Tuning an antibody against a fructose phosphotransferase

A tyrosine sits on a short strand near the target's C-terminus, just past a loop rich in lysine. The target is a protein-N(pi)-phosphohistidine--D-fructose phosphotransferase from Enterobacterales, or possibly one domain of it. The binder is an antibody Fv with heavy (HC) and light (LC) variable domains. All structures and binding outcomes here are computer predictions, with nothing measured.

Target: MDFNIVAVTACVSGVAHTYMAAERLEKVGHHEKWHLKVETQGALGVENRITAEDIARAEVVLLVTDIEIDDPHRFRGLRTIKTSIKSFLLQPQQIVEAVKSIMKKPVVYVELP

Starting antibody: VH: QVQLQHSGGGLEQPGGSLRISCAASGFTSSDYWISWVRQAPGKGLQWVSTINSRGGTKHYADSVRGRFTVSRDTSKNMVYLQMNSLRVEDTALYYCVKDEGNDAFWGQGTLVTVSS VL: DIQMTQSPATLSVSPGETVTLSCRASQSVLFWLAWYRHKAGQAPMILVSGANRLASGAPARFSGSGYGTEFTLTITSLQSEDFAVYYCLQEYNDLFTFGQGTKVEVK

The two are predicted to dock like this:
């Protein structure tokens, strides 16, 4: 299925892990054929910011983060999957399974271990 | 606040039919699912059926498939469970449950008794 | 069908104790696990959704954890209203299933 997905990565230092997670998300999204946009909130500031138009099209939000993201209320009303950067990098298939399982559910916020 | 009002319970004979209903009231989202869950005397909770907020998706437990039909009237925020070919083992307190994802709201239940 | 098995069947405890209830699924349900408290004469109350997210009306003394097939509900400082039956519910597939319940009773 061609899911419309927006994602945010952010880590404590705002350095390598934020960008490693974003790169891995792009690879996963390419493999799964997602229509994916990834915003990074790192040491270089907010890059590839998710806009209101992106949110209007999105079916799910992926929060691959170790810290509270900037402007989190903009995603209110979207199906949301949260995981830590470490968990995502170690077990990226877990978020893929979660995305597939959430599409037929009501709007819900879930957090992966 | 979300409130779920039941109606339509009662006594029937095996092989008979009964329709129970649930009305949602209060300030609620339009994006929710309704489940029917029952509890037979002395038993645990048993899921019966689910219908999404738009009525396009319906699911049934194997024990009731082919005999029960879930439906809804979105204009009145009503959900119905049509129970045909009733059996003694369908005797239970029937709850409707509004599933809003991270929260769920339960009605008080309505008793359905099936006995000869 | 996905079978949900709860343990213990009955737990006898005193008020103020901390207890942990277990729920096992016959196959992975990811995080699609909810916990309910059911007091006699009342409708069931949701405590936890998504394995680990406290429901908005649930007391903070409840917490859930688990993923896949093994799940726990922890109740810290057990109160009088917590003597009840607890159910886990899997919502992973189209055929939702409850566990058989754990009765928590006063010692």
């Amino acid at each position: 299925m061609d899911f419309n997905i927006v994602a945010v990565t952010a880590c404590v230092s705002g350095v390598a892990h934020t960008y490693m997670a974003a790169e891995r998300l792009e690879k996963v999204g390419h493999h799964e054929k997602w229509h994916l946009k990834v915003e990074t909130q790192g040491a270089l500031g907010v890059e590839n910011r998710i806009t209101a138009e992106d949110i209007a099209r999105a079916e799910v939000v992926l929060l691959v983060t170790d810290i509270e993201i900037d402007d989190p209320h903009r995603f209110r009303g979207l199906r949301t999957i949260k995981t830590s950067i470490k968990s995502f990098l170690l077990q990226p298939q877990q978020i893929v399974e979660a995305v597939k399982s959430i599409m037929k559910k009501p709007v819900v916020y879930v957090e992966l271990p | 606040q979300v409130q779920l009002q039941h109606s339509g319970g009662g006594l029937e004979q095996p092989g008979g039919s009964l329709r129970i209903s649930c009305a949602a009231s209060g300030f609620t989202s339009s994006d929710y699912w309704i489940s029917w869950v029952r509890q037979a005397p002395g038993k645990g909770l048993q899921w019966v059926s689910t219908i999404n907020s738009r009525g396009g998706t319906k699911h049934y437990a194997d024990s009731v498939r082919g005999r029960f039909t879930v439906s809804r009237d979105t204009s009145k925020n009503m959900v119905y469970l049509q129970m045909n070919s009733l059996r003694v083992e369908d005797t239970a307190l029937y709850y409707c449950v509004k599933d809003e994802g991270n929260d769920a709201f339960w009605g008080q239940g309505t008793l359905v008794t099936v006995s000869s | 069908d996905i079978q949900m098995t709860q343990s213990p069947a009955t737990l006898s405890v005193s008020p103020g104790e901390t207890v942990t209830l277990s729920c096992r699924a016959s196959q992975s349900v990811l995080f699609w696990l909810a916990w309910y408290r059911h007091k006699a004469g009342q409708a069931p109350m949701i405590l936890v959704s998504g394995a680990n997210r406290l429901a908005s009306g649930a007391p903070a003394r409840f917490s859930g954890s688990g993923y896949g097939t093994e799940f726990t509900l922890t109740i810290t400082s057990l109160q009088s209203e917590d003597f009840a039956v607890y159910y886990c519910l899997q919502e992973y597939n189209d055929l939702f299933t409850f566990g058989q319940g754990t009765k928590v009773e006063v010692k």

Numbering runs sequentially along each chain, and residues without an HC or LC tag belong to the target. Each mutant is compared with its parent, the best design up to that point.

1. Would E to Y at LC position 91, in CDR-L3, whose backbone hydrogen-bonds to K105, be preferred over the parent? Yes, it is predicted to bind better and becomes the parent. The bond stays, LC W32 gains V110, and HC N102 loses V108. Shedding the negative charge may help, though the contacts do not show why.

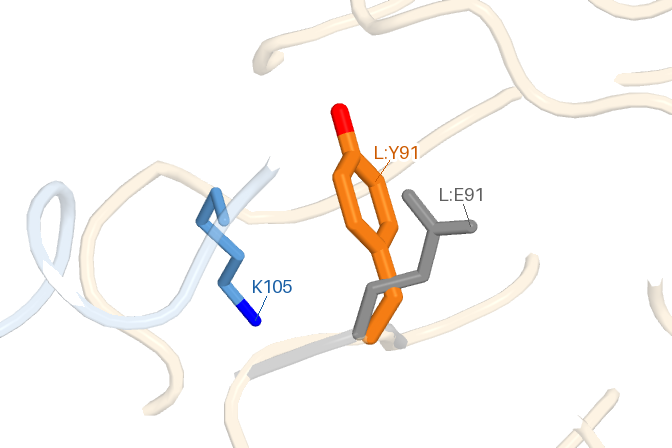
E to Y at LC 91 beside K105, with the old side chain gray, the new one orange and the target blue. Here and below, any dashes link polar atoms that lie close in one sampled model; the discussion ignores those that don't recur across predictions.

2. What should D to G at HC position 99, L to I at LC 30 and N to T at LC 52 do to binding? The old residues respectively graze P106, pack against E97 and hydrogen-bond to the E111 backbone. They probably weaken it greatly, so the parent stays. The model finds no reliable placement, and no single change can be blamed.

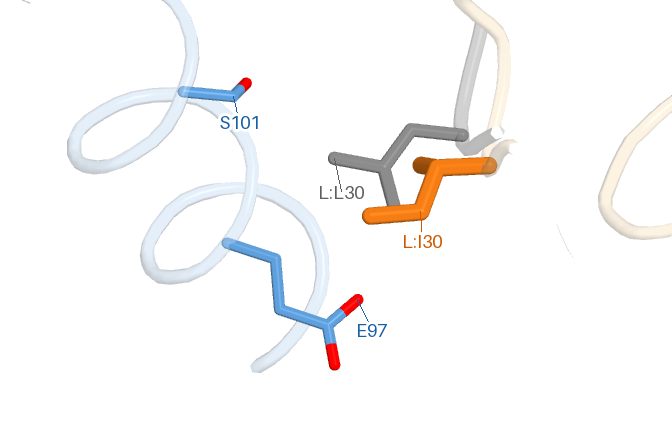
L to I at LC 30, overlaid on the earlier design's pose, near E97 and S101.

3. What follows from N to T at HC position 102, the CDR-H3 residue that lies against Y109 and hydrogen-bonds to its backbone? Predicted binding is reduced, and the mutant is dropped. Threonine only brushes V108, so its short, branched side chain seems poorly shaped for holding this strand.

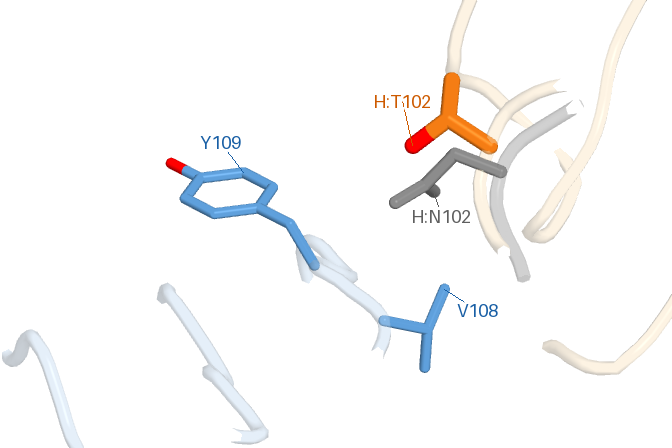
N to T at HC 102, with V108 and Y109.

4. Do W to M at HC position 33, E to V at HC 100 and N to W at LC 93 disrupt association? The first old residue rests on P106, while the others skim V107 and K105. Yes, in the model, and the parent stands. HC M33 keeps P106, but HC V100 has no stable contact. LC W93 reaches S101 and K104, LC Y92 meets S101, and LC D94 forms a salt bridge with K104. However, HC N102 loses Y109 altogether, which may outweigh these gains on the helix.

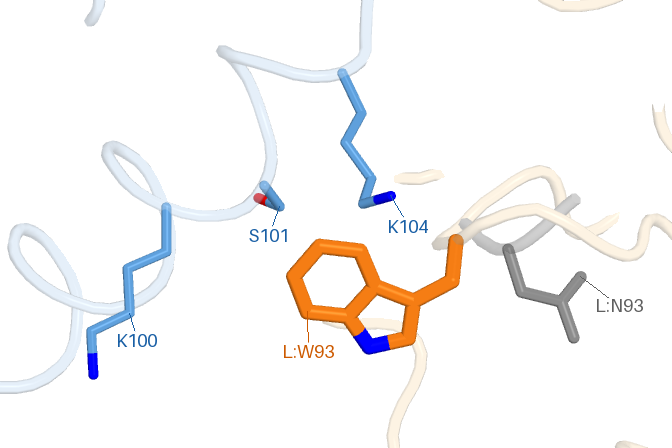
N to W at LC 93, with K100, S101 and K104.

5. What is the effect of D to F at HC position 31, in CDR-H1, which packs against P106 and V107 and hydrogen-bonds to the V107 backbone? It is unfavourable: modelled binding suffers, and the change is discarded. The ring lies on K105 and P106, and HC N102 regains V108, but the hold on V107 is gone. Nonpolar packing apparently cannot replace that hydrogen bond.

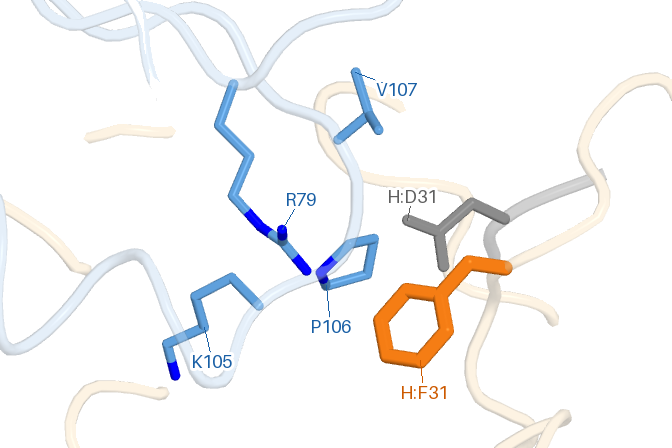
D to F at HC 31, with R79, K105, P106 and V107.

6. Would N to S at LC position 93, which only skims K105, outdo the parent? No, predicted binding is about equal, so the parent stays. Serine makes no lasting contact, suggesting that the asparagine contributes little.

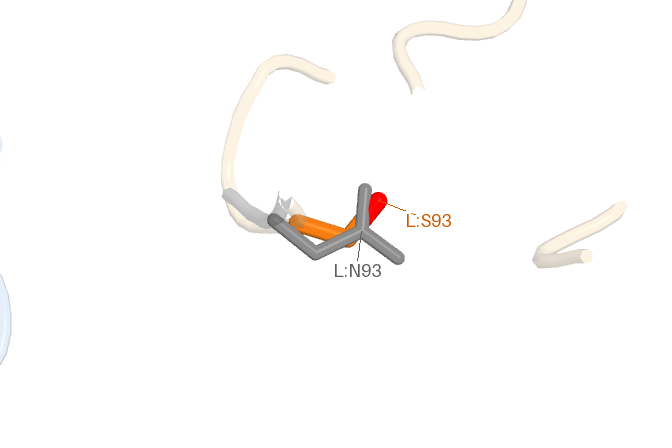
N to S at LC 93, with no target residue near enough to draw.

7. What might Y to H at HC position 32, N to S at LC 52 and R to K at LC 53 do to binding? The old residues respectively graze P106, bond to the E111 backbone and lean on Y109. A large weakening is expected, and all are dropped. HC H32 drifts out of contact, LC K53 keeps Y109, and LC S52 merely brushes E111. The lost hydrogen bond is a plausible cause, though it is not tested alone.

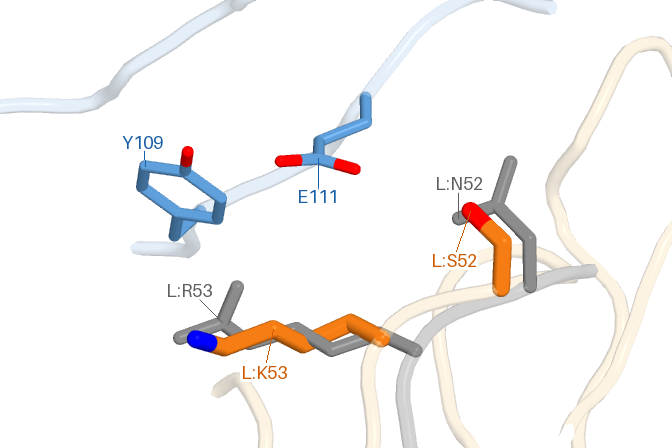
R to K at LC 53 and N to S at LC 52, with Y109 and E111.

8. What comes of D to Y at HC position 31, the residue that touches P106 and bonds to V107? Computed binding is sharply reduced, and the parent remains. Tyrosine retains only P106. As with phenylalanine, the ring seems too bulky to reach the V107 backbone, and its hydroxyl supplies no replacement bond.

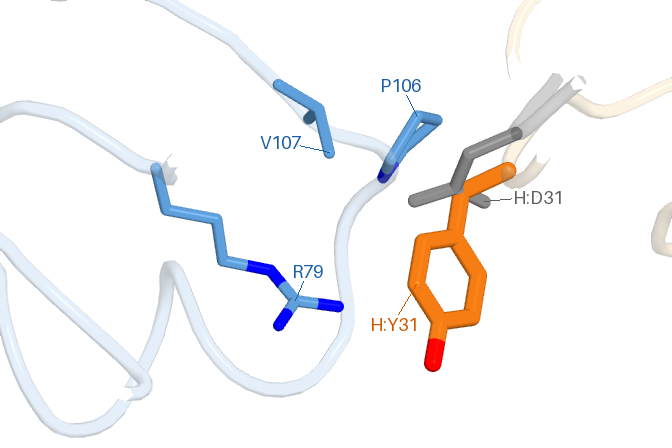
D to Y at HC 31, with R79, P106 and V107.

9. Does R to P at LC position 53, the CDR-L2 residue leaning on Y109, disrupt association? Yes, the prediction is weaker, so the change is left behind. Proline still touches Y109, and the contacts do not explain the loss. Its rigid backbone may strain the loop.

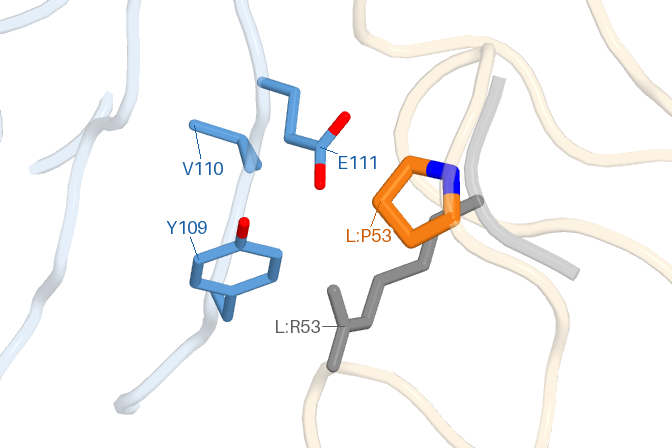
R to P at LC 53, with Y109, V110 and E111.

10. How does F to V at LC position 31, in CDR-L1, affect binding when the ring packs against A98, V110 and L112? Favourably: predicted binding improves, and this mutant becomes the parent. Valine gives up A98 but keeps V110 and L112. A compact hydrophobic group may sit more comfortably between helix and strand.

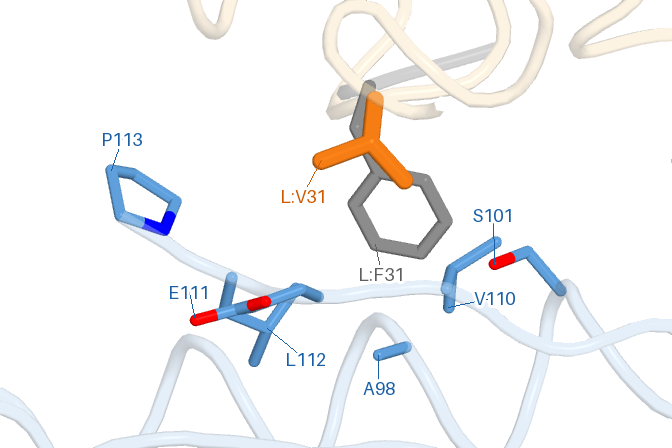
F to V at LC 31, with A98, S101 and V110 through P113.

11. Would G to D at HC position 55, A to S at HC 104 and R to I at LC 53 be preferred? Of the old residues, only the arginine has a steady contact, with Y109. Yes, modelled binding is better, and all three carry forward. LC I53 packs against both Y109 and E111, while the new HC residues stay clear of the target. HC W33 gains K105, and HC R54 comes near the like-charged R79. Isoleucine's broader packing may help, but the credit cannot be divided.

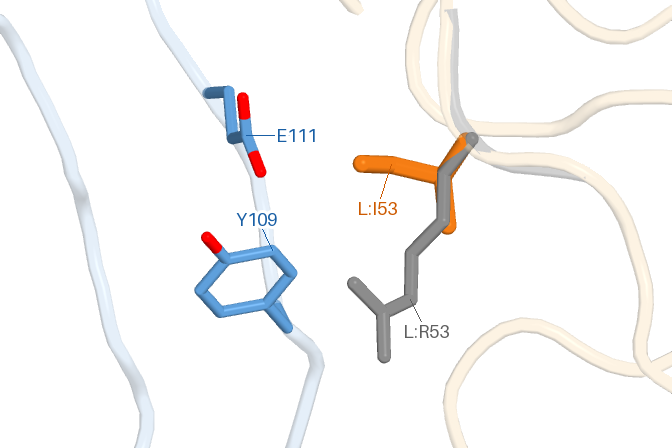
R to I at LC 53, with Y109 and E111.

12. What would you expect from W to V at HC position 33, N to W at HC 102 and Y to W at LC 91? The old residues respectively cover K105 and P106, hold Y109, and bond to K105. Binding probably weakens greatly, so the parent stays. HC W102 spreads over V108, Y109 and V110, LC W91 packs on K105, and both keep their hydrogen bonds. HC V33 scarcely reaches P106. Losing that cover, or crowding from the new rings, could be responsible.

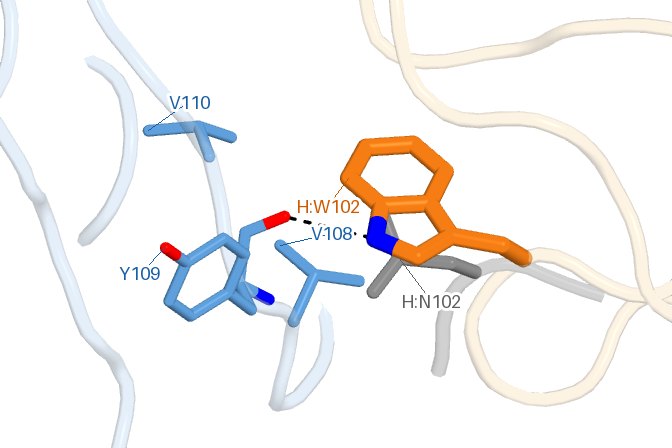
N to W at HC 102, with V108, Y109 and V110.

13. What results from D to Y at HC position 31, N to V at HC 102 and L to R at LC 30? The first two old residues bond to the V107 and Y109 backbones, and the leucine touches E97. Predicted binding is greatly reduced, and the mutant is dropped. No dependable pose emerges. The tyrosine is already costly alone, so the other changes cannot be judged.

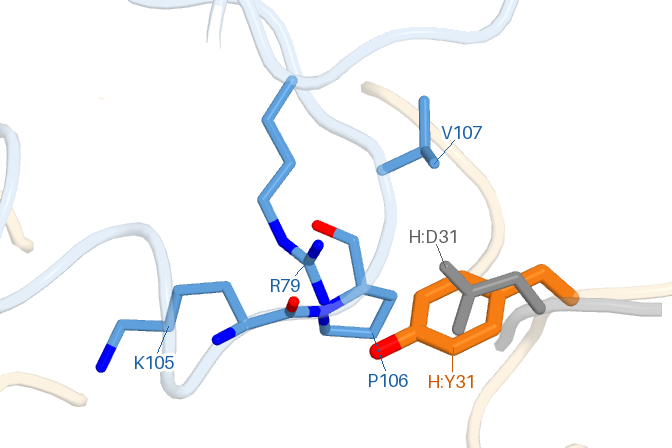
D to Y at HC 31, overlaid on the earlier design's pose, with R79, K105, P106 and V107.

14. Do D to S at HC position 31, I to A at LC 53 and Y to S at LC 91 disrupt association? The old residues respectively hold P106 and V107, cover Y109 and E111, and bond to K105. Yes, computed binding falls, and the parent stands. Both serines keep their hydrogen bonds, but HC S31 loses P106 and LC A53 loses steady contact. Thinner packing is a likely cause.

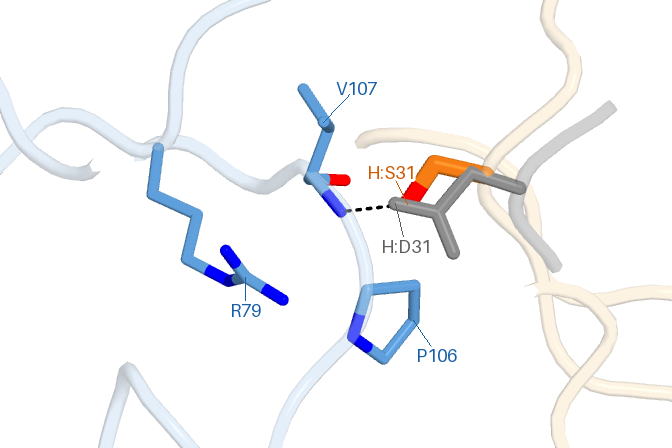
D to S at HC 31, with R79, P106 and V107.

15. What is the effect of Y to T at LC position 91, whose backbone bonds to K105? It is neutral: predicted binding is about the same, and tyrosine stays. Threonine makes the same bond. The ring thus seems dispensable, which fits the earlier gain coming from removal of glutamate.

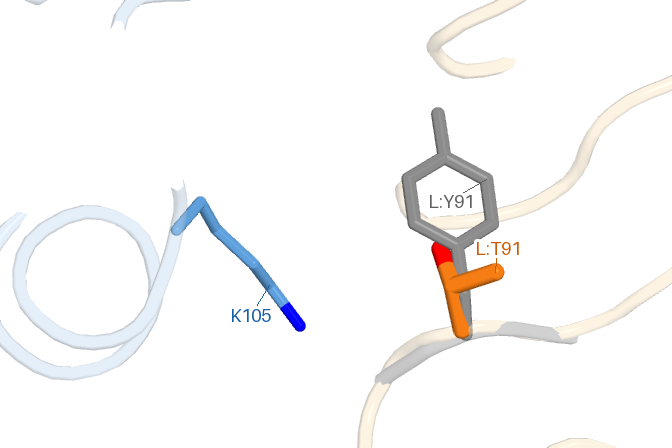
Y to T at LC 91, with K105.

16. Would Y to F at HC position 32, which grazes P106, be preferred? No, the model rates them about alike, and the parent is kept. Phenylalanine grazes P106 too, so the hydroxyl appears unimportant.

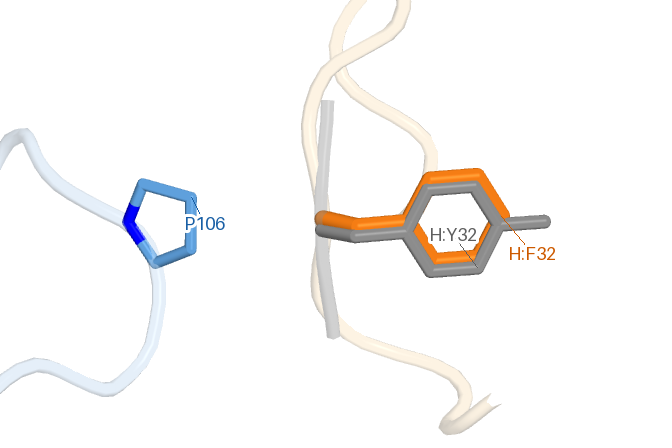
Y to F at HC 32, with P106.

17. What should G to R at LC position 50, N to D at LC 52 and Y to F at LC 92 do? The glycine skims V110, the asparagine bonds to the E111 backbone, and the tyrosine's backbone bonds to K105. They probably weaken binding greatly, and none is kept. The model cannot place this mutant reliably. Arginine may crowd V110, or aspartate may repel E111, but neither is tested alone.

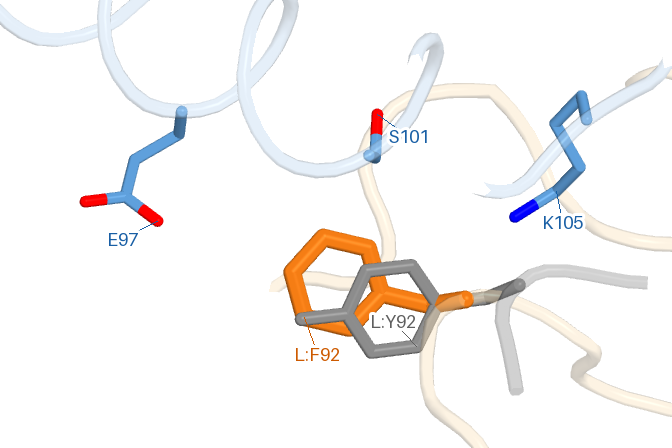
Y to F at LC 92, with E97, S101 and K105.

Which design is best overall? Mutant 11, which has a confidently modelled interface and is predicted to bind far better than the start. It carries D55 and S104 on HC, and V31, I53 and Y91 on LC.

Final antibody: VH: QVQLQHSGGGLEQPGGSLRISCAASGFTSSDYWISWVRQAPGKGLQWVSTINSRDGTKHYADSVRGRFTVSRDTSKNMVYLQMNSLRVEDTALYYCVKDEGNDSFWGQGTLVTVSS VL: DIQMTQSPATLSVSPGETVTLSCRASQSVLVWLAWYRHKAGQAPMILVSGANILASGAPARFSGSGYGTEFTLTITSLQSEDFAVYYCLQYYNDLFTFGQGTKVEVK

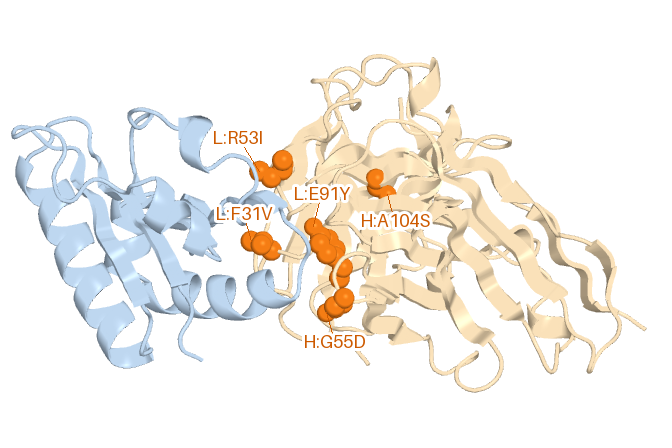
The final complex, with the target pale blue, the antibody pale orange and the changed side chains as orange spheres.

What does this target want from a binder? The predictions favour hydrogen bonds to the exposed backbone from K105 to E111. These come from aspartate at HC 31, asparagine at HC 102 and LC 52, and the main chain of LC 91 and 92, with an uncharged side chain preferred at LC 91.

Around those bonds, the predictions favour well-fitted packing: compact valine at LC 31 on V110 and, less certainly, isoleucine at LC 53 on Y109 and E111. The best design also keeps HC W33 over K105 and P106, LC W32 between helix and strand, LC L30 on E97, and framework LC Y67 on Q94 and P113, though none is tested alone.

They argue against aromatic rings at HC 31, threonine at HC 102 and proline at LC 53. Replacing LC N52 also looks risky, although it is only ever changed alongside other residues. Extra contacts elsewhere do not make up for a lost backbone bond in these predictions.